User: A tyrosine flanked by two aspartates lies on the sheet of BcsS, a cellulose biosynthesis protein from Sphingomonas sp. I have a 64-residue minibinder for that surface.

The target: MAVIPAPATAAQIGVVVSIFSDDRFRGVSISDGRPVGTLDLGYDAPNGMYANLSGTVVVTRDEGLKTLSAVVNGGYAKEIHSGLTADFGVFYSRYSHYSGLSSGRDFTEVYAGLAGKIIGGRISVSPNYFGAARWTAHGEVDAHWDLSQNLALEGEAGLLVPLERPAYVRDIRPQLDARCGISRRAGPVTLHAAVSGRGGDDTAYGDEGHGRVALVLGLSTAF

The starting binder: MSPELRAEIEEIARRARTNPERPGGRSSEEILARVELRKLLAEVAETDPAVYEEAFEEAQRLLR

Folding the sequences together gives this model.
Amino acid sequence: MAVIPAPATAAQIGVVVSIFSDDRFRGVSISDGRPVGTLDLGYDAPNGMYANLSGTVVVTRDEGLKTLSAVVNGGYAKEIHSGLTADFGVFYSRYSHYSGLSSGRDFTEVYAGLAGKIIGGRISVSPNYFGAARWTAHGEVDAHWDLSQNLALEGEAGLLVPLERPAYVRDIRPQLDARCGISRRAGPVTLHAAVSGRGGDDTAYGDEGHGRVALVLGLSTAF
Amino acid sequence: MSPELRAEIEEIARRARTNPERPGGRSSEEILARVELRKLLAEVAETDPAVYEEAFEEAQRLLR
């Protein structure tokens, strides 16, 4: 008796180009409050493995357009019920000296999460969050609501906590982050507007000079 | 391919595009939609292989 193999499907590839007035990660301006452009490449294998690769440039204050970051992500996603998918992966980011970061400029996270039709959640753990020499965990919930074919609301809220006691005054402490935004598709382009911010004490990786809350505007297109 | 299948591919692919607010990562919508798209295309390959290539190419076009 021959085992019939699963039907072969080819890998899926996605490409997105975007510009934003500010690059905020968990409420913190990575771009020192400067505008950015990003190219993101996504790859999905038939077996549930996936990867993303992203490059970002920033419009610097004095030196023109420069590389800000490179980010790579690999993971695995599997449907566990209709409309519910488990997700696991690894995320690595590296930032140039043109970033607004006041401390280390790279880190790795491993994560696990559940993605539902409207709401999802993820827990991420890092040994070196923005160069800190201690373990951190970040929990987040995100939501997406389509109001029409061309209009959507998005939201995210998260909490970063150290998993070890702070060793020094400027060590990592708990931080809240949130983002609420709207997007509108206008032909081949999507317009974005969001309010993004963080709460809690400033830390070594946060930038006090660019506000705890900002309006972020942007454009994106998929190729 | 049928208009119903084309509409389903279009709806899922729209949600499956990389979220520009998560560079190098994926939102919950993207994660779910990409799994749904992969599942749909696998079903087409099994049940109606004559249209599989067209369905796959349409999905790729919409993700690019």

How do they fit together?

Reply: Every structure and binding effect discussed here is a computed prediction, not a measurement. A binder loop crosses the target's strands, placing its Arg26 against that tyrosine, Tyr50. The binder's second helix continues over the sheet, and its third reaches the target's N-terminal segment.

User: What happens with P23K, in the binder's loop?

Reply: The modelled interaction stays about the same. Pro23 only grazes the target, while lysine forms a salt bridge with target Asp23 and rests against Phe25. Binder Gly24 loses its backbone hydrogen bond to target Asp40, which may offset the gain. The starting sequence remains the working design.

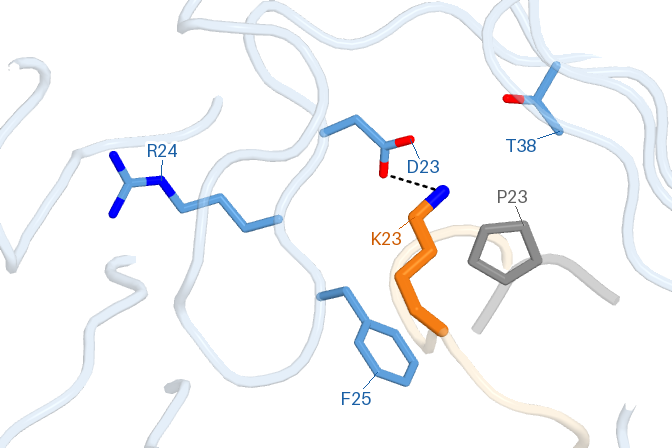
P23K near target Asp23 and Phe25, with the old binder laid onto the new pose, the old side chain gray, the new one orange and target residues blue. Only one of the repeated predictions is pictured each time, with dashes for its possible hydrogen bonds; only those that persist from model to model count as bonds in the text.

User: And L32H, in the second helix?

Reply: There is little difference in the modelled interaction. Like leucine, histidine lies against target Gly83, Gly116 and Lys117, though it trades Leu84 for Ala115. Either shape seems to suit this patch, and Leu32 stays.

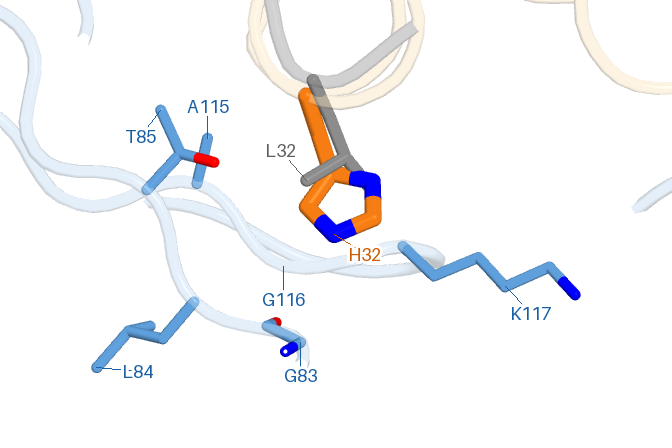
L32H beside target Gly83, Leu84, Ala115 and Lys117.

User: What does R26P do?

Reply: The modelled interaction gets much weaker. Besides touching target Tyr50, Arg26 pairs with Asp44 and hydrogen-bonds to Asn52 and the backbones of Tyr43 and Ala51. Proline retains only the Tyr50 contact and a backbone bond to target Arg122. It has no charge or hydrogen-bond donor, which probably explains the drop.

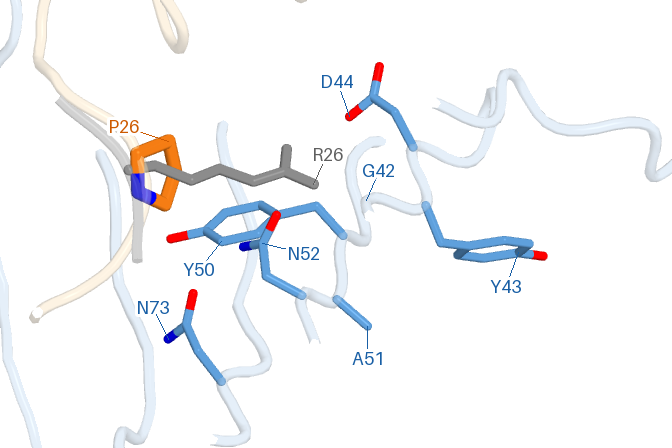
R26P among target Tyr43, Asp44, Tyr50 and Asn52.

User: How about R15Q/E21W/S28A?

Reply: Together they leave the modelled interaction about level. In the loop, Trp21 gives up a salt bridge to target Arg179 but adds contact with His192, Ala194 and Val216. In the second helix, Ala28 loses serine's side-chain hydrogen bond to target Asp142. Binder position 15 hardly reaches the target either way. Gains and losses may cancel, and none of these changes is kept.

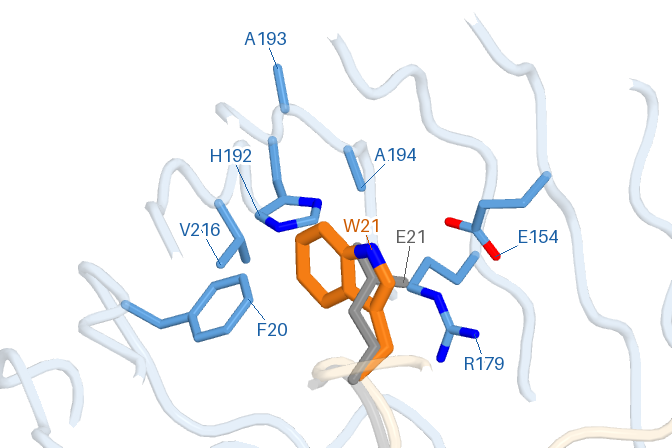
E21W beside target Phe20, Arg179, His192 and Val216.

User: What about E29V, in the second helix?

Reply: The modelled interaction gets stronger. Glutamate hydrogen-bonds to target His144, whereas valine simply sits against it. Elsewhere, binder Asn19 gains a hydrogen bond to target Glu154. Removing a negative charge near target Asp142 may help, though the contacts do not settle the cause. Val29 joins the working design.

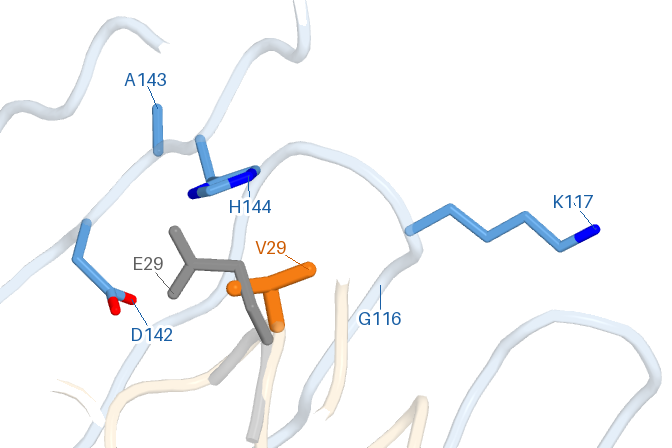
E29V next to target Asp142 and His144.

User: From there, how does R17E/R26W/V29N fare?

Reply: This trial weakens the modelled interaction. In the loop, Glu17 turns a like-charge pairing with target Arg185 into a salt bridge, and binder Asn29 hydrogen-bonds to target His144. However, Trp26 covers target Asp44, Tyr50 and Asn52 without arginine's salt bridge or side-chain hydrogen bonds. That loss is a plausible cause, but the trial does not isolate it.

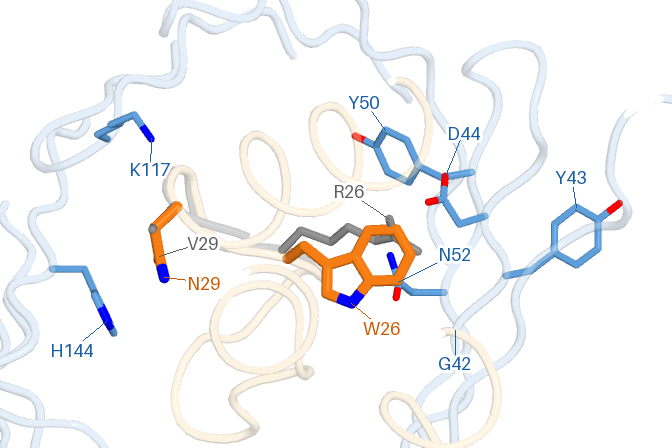
R26W and V29N with target Asp44, Tyr50, Asn52 and His144.

User: And P20L/P23M/V35I?

Reply: The modelled interaction becomes far weaker, and the binder cannot be placed reliably. In the working design, Pro20 rests on target Phe20, His192 and Ser220, and Val35 on target Ala77, Glu79 and Thr85. Replacing two prolines may loosen the loop, but there are no dependable new contacts to show which change is responsible.

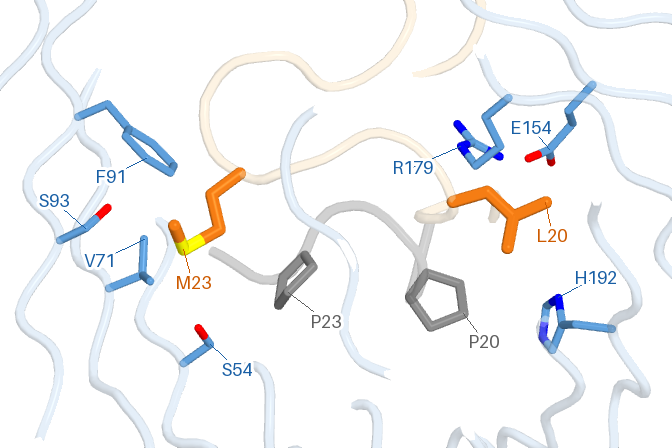
P20L and P23M laid onto the earlier design's pose, near target Val71, Phe91 and His192.

User: What comes of I31H, in the second helix?

Reply: A much weaker modelled interaction. Ile31 lies against target Tyr50, Asp87 and Ala115. Histidine keeps the first two and even hydrogen-bonds to Asp87, while binder Arg22 loses a salt bridge to target Glu156. A flat, polar ring probably fits this spot less well than a branched hydrocarbon, so isoleucine stays.

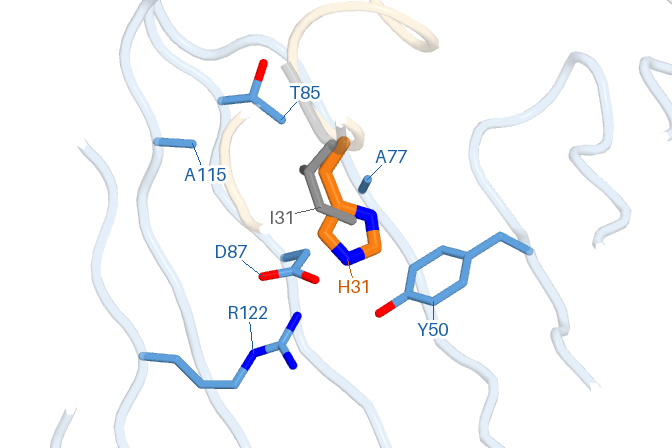
I31H among target Tyr50, Asp87 and Ala115.

User: How does G25Q/L32H/E53D compare?

Reply: It strengthens the modelled interaction, and all three changes enter the working design. In the loop, Gln25 leans on target Phe91, which glycine scarcely reaches. His32 keeps leucine's contacts and adds a hydrogen bond to target Thr85. Position 53, in the binder's third helix, has no consistent contact before or after. L32H alone makes little difference in the starting binder, and no single change can take the credit here.

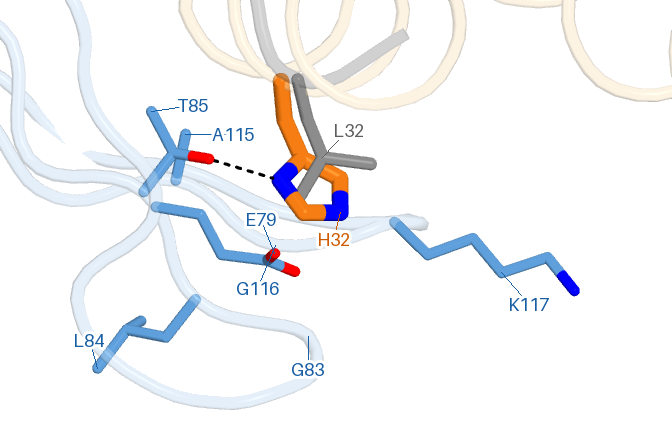
L32H beside target Leu84, Thr85 and Lys117.

User: What about E21W/G24Y/V29W?

Reply: The modelled interaction gets weaker. Trp21 spreads over the target's His192 region but loses the Arg179 salt bridge. Tyr24 touches target Phe25, Val71 and Phe91, giving up glycine's backbone bonds to Asp40 and Ser54. Trp29 hydrogen-bonds to target His144 but loses Ile118, Ile119 and a backbone bond to Asp142. The combined bulk may disturb how the binder's backbone sits.

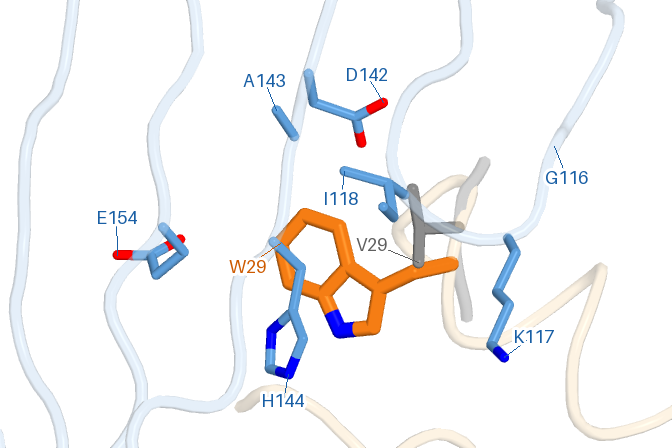
V29W near target Ile118, Asp142 and His144.

User: And R22Y, in the loop?

Reply: With tyrosine, the modelled interaction is weaker. Arg22 forms salt bridges with target Glu140 and Glu156, despite lying close to Arg122. Tyrosine instead touches and hydrogen-bonds to target Arg179, which apparently does not replace the charge pairing.

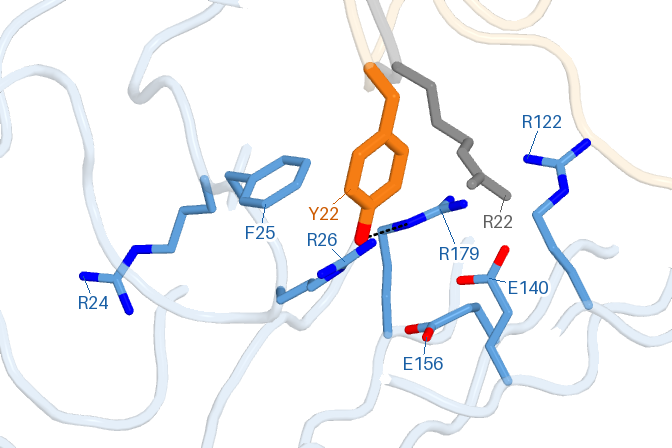
R22Y among target Glu140, Glu156 and Arg179.

User: What does R14L/Y52W/L63W do?

Reply: The set weakens the modelled interaction. In the first helix, Leu14 loses arginine's salt bridge to target Asp146. In the third, Trp52 loses tyrosine's hydrogen bond to the backbone of target Ala10, while Trp63 gains contact with target Gln12, Ile13 and Asp44. The added nonpolar surface seems not to repay the lost polar bonds, though the individual effects are unknown.

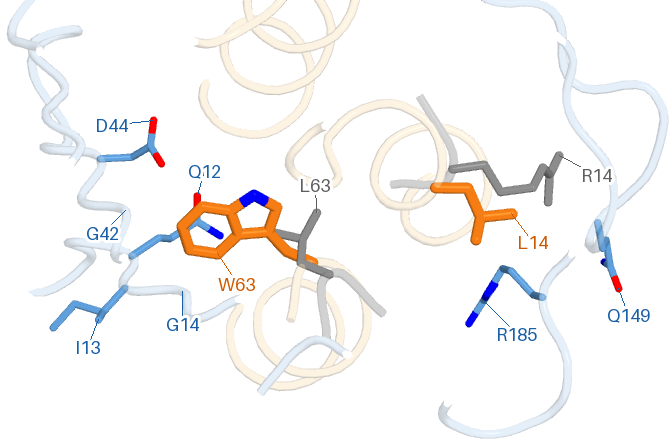
R14L and L63W with target Gln12, Ile13, Gln149 and Arg185.

User: How about I31V?

Reply: The modelled interaction is essentially unchanged. Valine touches target Tyr50 and Asp87, just as isoleucine does in the working design. Set beside the histidine result, this suggests that a branched, nonpolar side chain matters more than its exact length. Ile31 is retained.

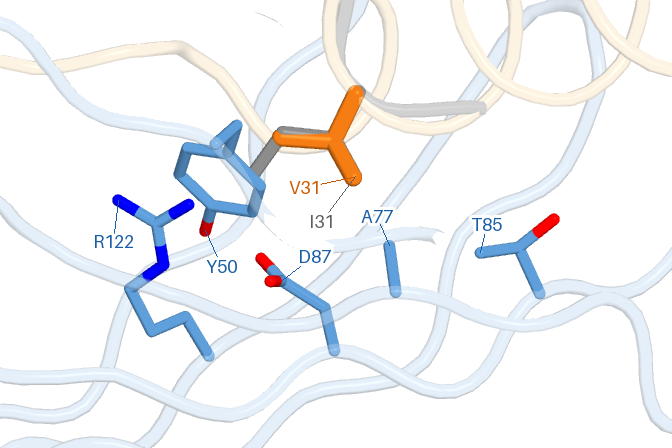
I31V beside target Tyr50 and Asp87.

User: And S28R?

Reply: Here the modelled interaction weakens. Ser28 sits against target Gly120 and hydrogen-bonds to Asp142 through both side chain and backbone. Arginine gains salt bridges to target Asp87 and Glu140, but loses the side-chain bond and presses against the positive Arg122. Binder Val29 also loses its backbone bond to Asp142. Crowding and repulsion may outweigh the new pairs.

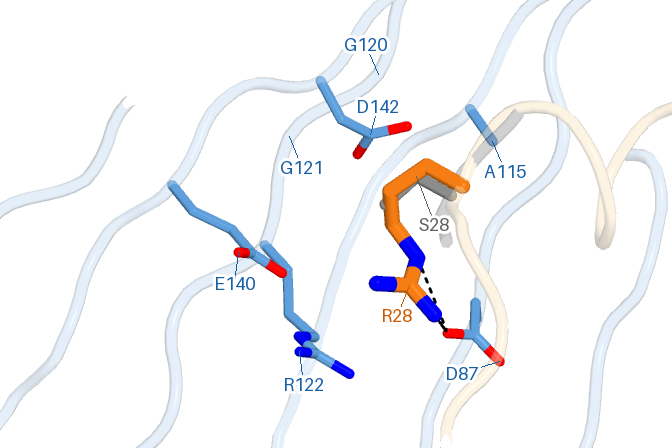
S28R among target Asp87, Arg122, Glu140 and Asp142.

User: What happens with R15G, in the first helix?

Reply: The modelled interaction hardly moves. Arg15 touches target Lys117, bringing two positive charges together, while glycine only brushes His144 and Asp146. Losing both a contact and a repulsion may be an even trade. The change is not carried forward.

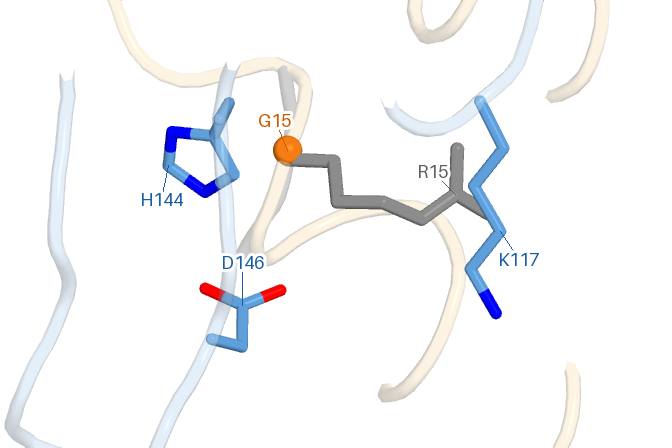
R15G near target Lys117, His144 and Asp146.

User: What about E21Y?

Reply: It leaves the modelled interaction about as strong as before. Tyrosine gives up the salt bridge to target Arg179 but still touches it and Phe20, adding Glu154, His192, Ala194 and a hydrogen bond to the Ala193 backbone. Aromatic contact seems able to stand in for charge pairing here. Glu21 stays.

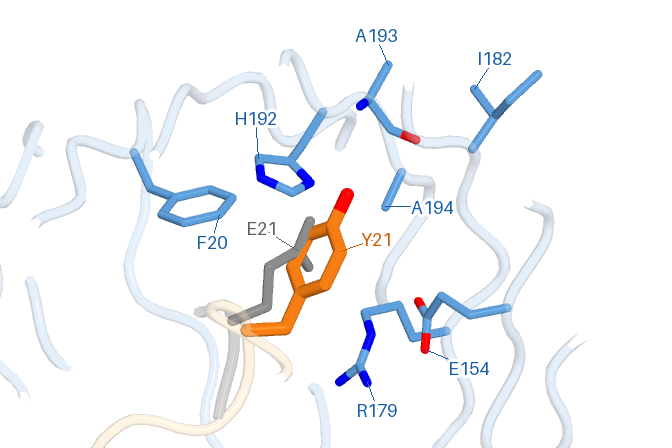
E21Y beside target Phe20, Arg179, His192 and Ala193.

User: How does P23A/S27D/L63F fare?

Reply: The modelled interaction comes out weaker. Ala23 loosens proline's contact with target Thr38, and Asp27, also in the loop, puts a negative charge near target Asp142 and Glu154. Binder Phe63 gains contact with target Gln12. Repulsion or a more flexible loop could be responsible, and this trial cannot separate them.

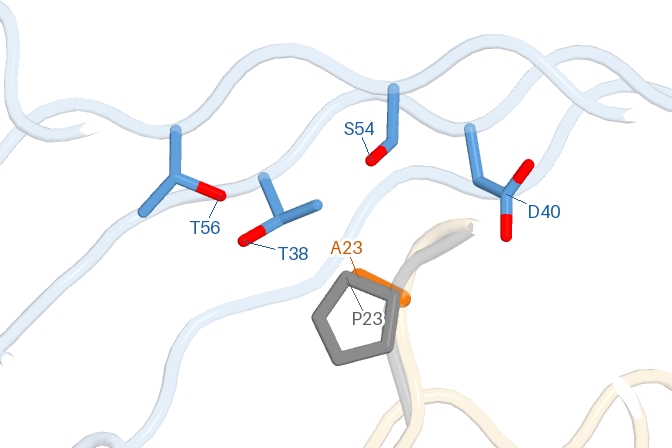
P23A near target Thr38, Asp40 and Ser54.

User: And R22H?

Reply: Histidine makes the modelled interaction weaker. It rests on target Phe25, and the salt bridges to Glu140 and Glu156 disappear. As with tyrosine, a largely uncharged ring seems a poor substitute for a long, positive side chain beside these acids.

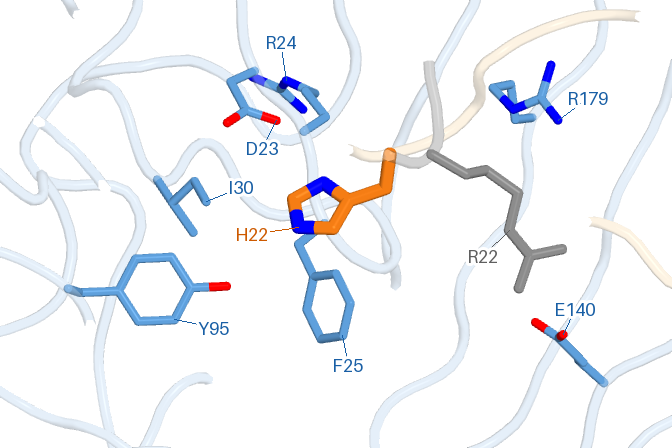
R22H near target Phe25, Glu140 and Arg179.

User: Which design is best overall?

Reply: The working design carrying G25Q/E29V/L32H/E53D. Its modelled interaction is stronger than the starting binder's, and its interface is predicted with confidence.

Its sequence: MSPELRAEIEEIARRARTNPERPGQRSSVEIHARVELRKLLAEVAETDPAVYDEAFEEAQRLLR

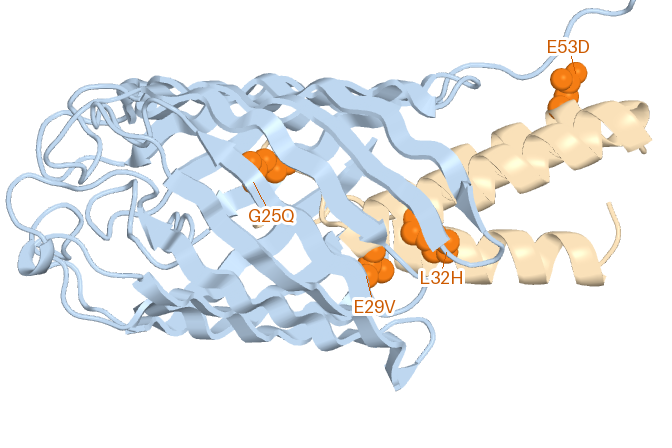
The final complex, with the target pale blue, the binder pale orange and the side chains that differ from the start as orange spheres.

User: So what does this target want from a binder?

Reply: The predictions favor two arginines in the binder's loop: Arg26 for target Asp44, Tyr50 and their hydrogen-bonding neighbors, and Arg22 for target Glu140 and Glu156. In the second helix they favor compact side chains: serine at 28 beside target Asp142, valine at 29 against target His144, and isoleucine or valine at 31 against target Tyr50. Binder Gln25, His32 and Asp53 are favored as a group, while positions 15 and 21 appear tolerant.

They argue against rings at binder positions 22 and 26, arginine at 28 and histidine at 31. With less certainty, since the evidence comes from combined changes, they favor keeping binder Pro20 and Gly24 and avoiding an acid at 27. Extra bulk or a new salt bridge is not enough to improve predicted binding, especially when it displaces existing hydrogen bonds.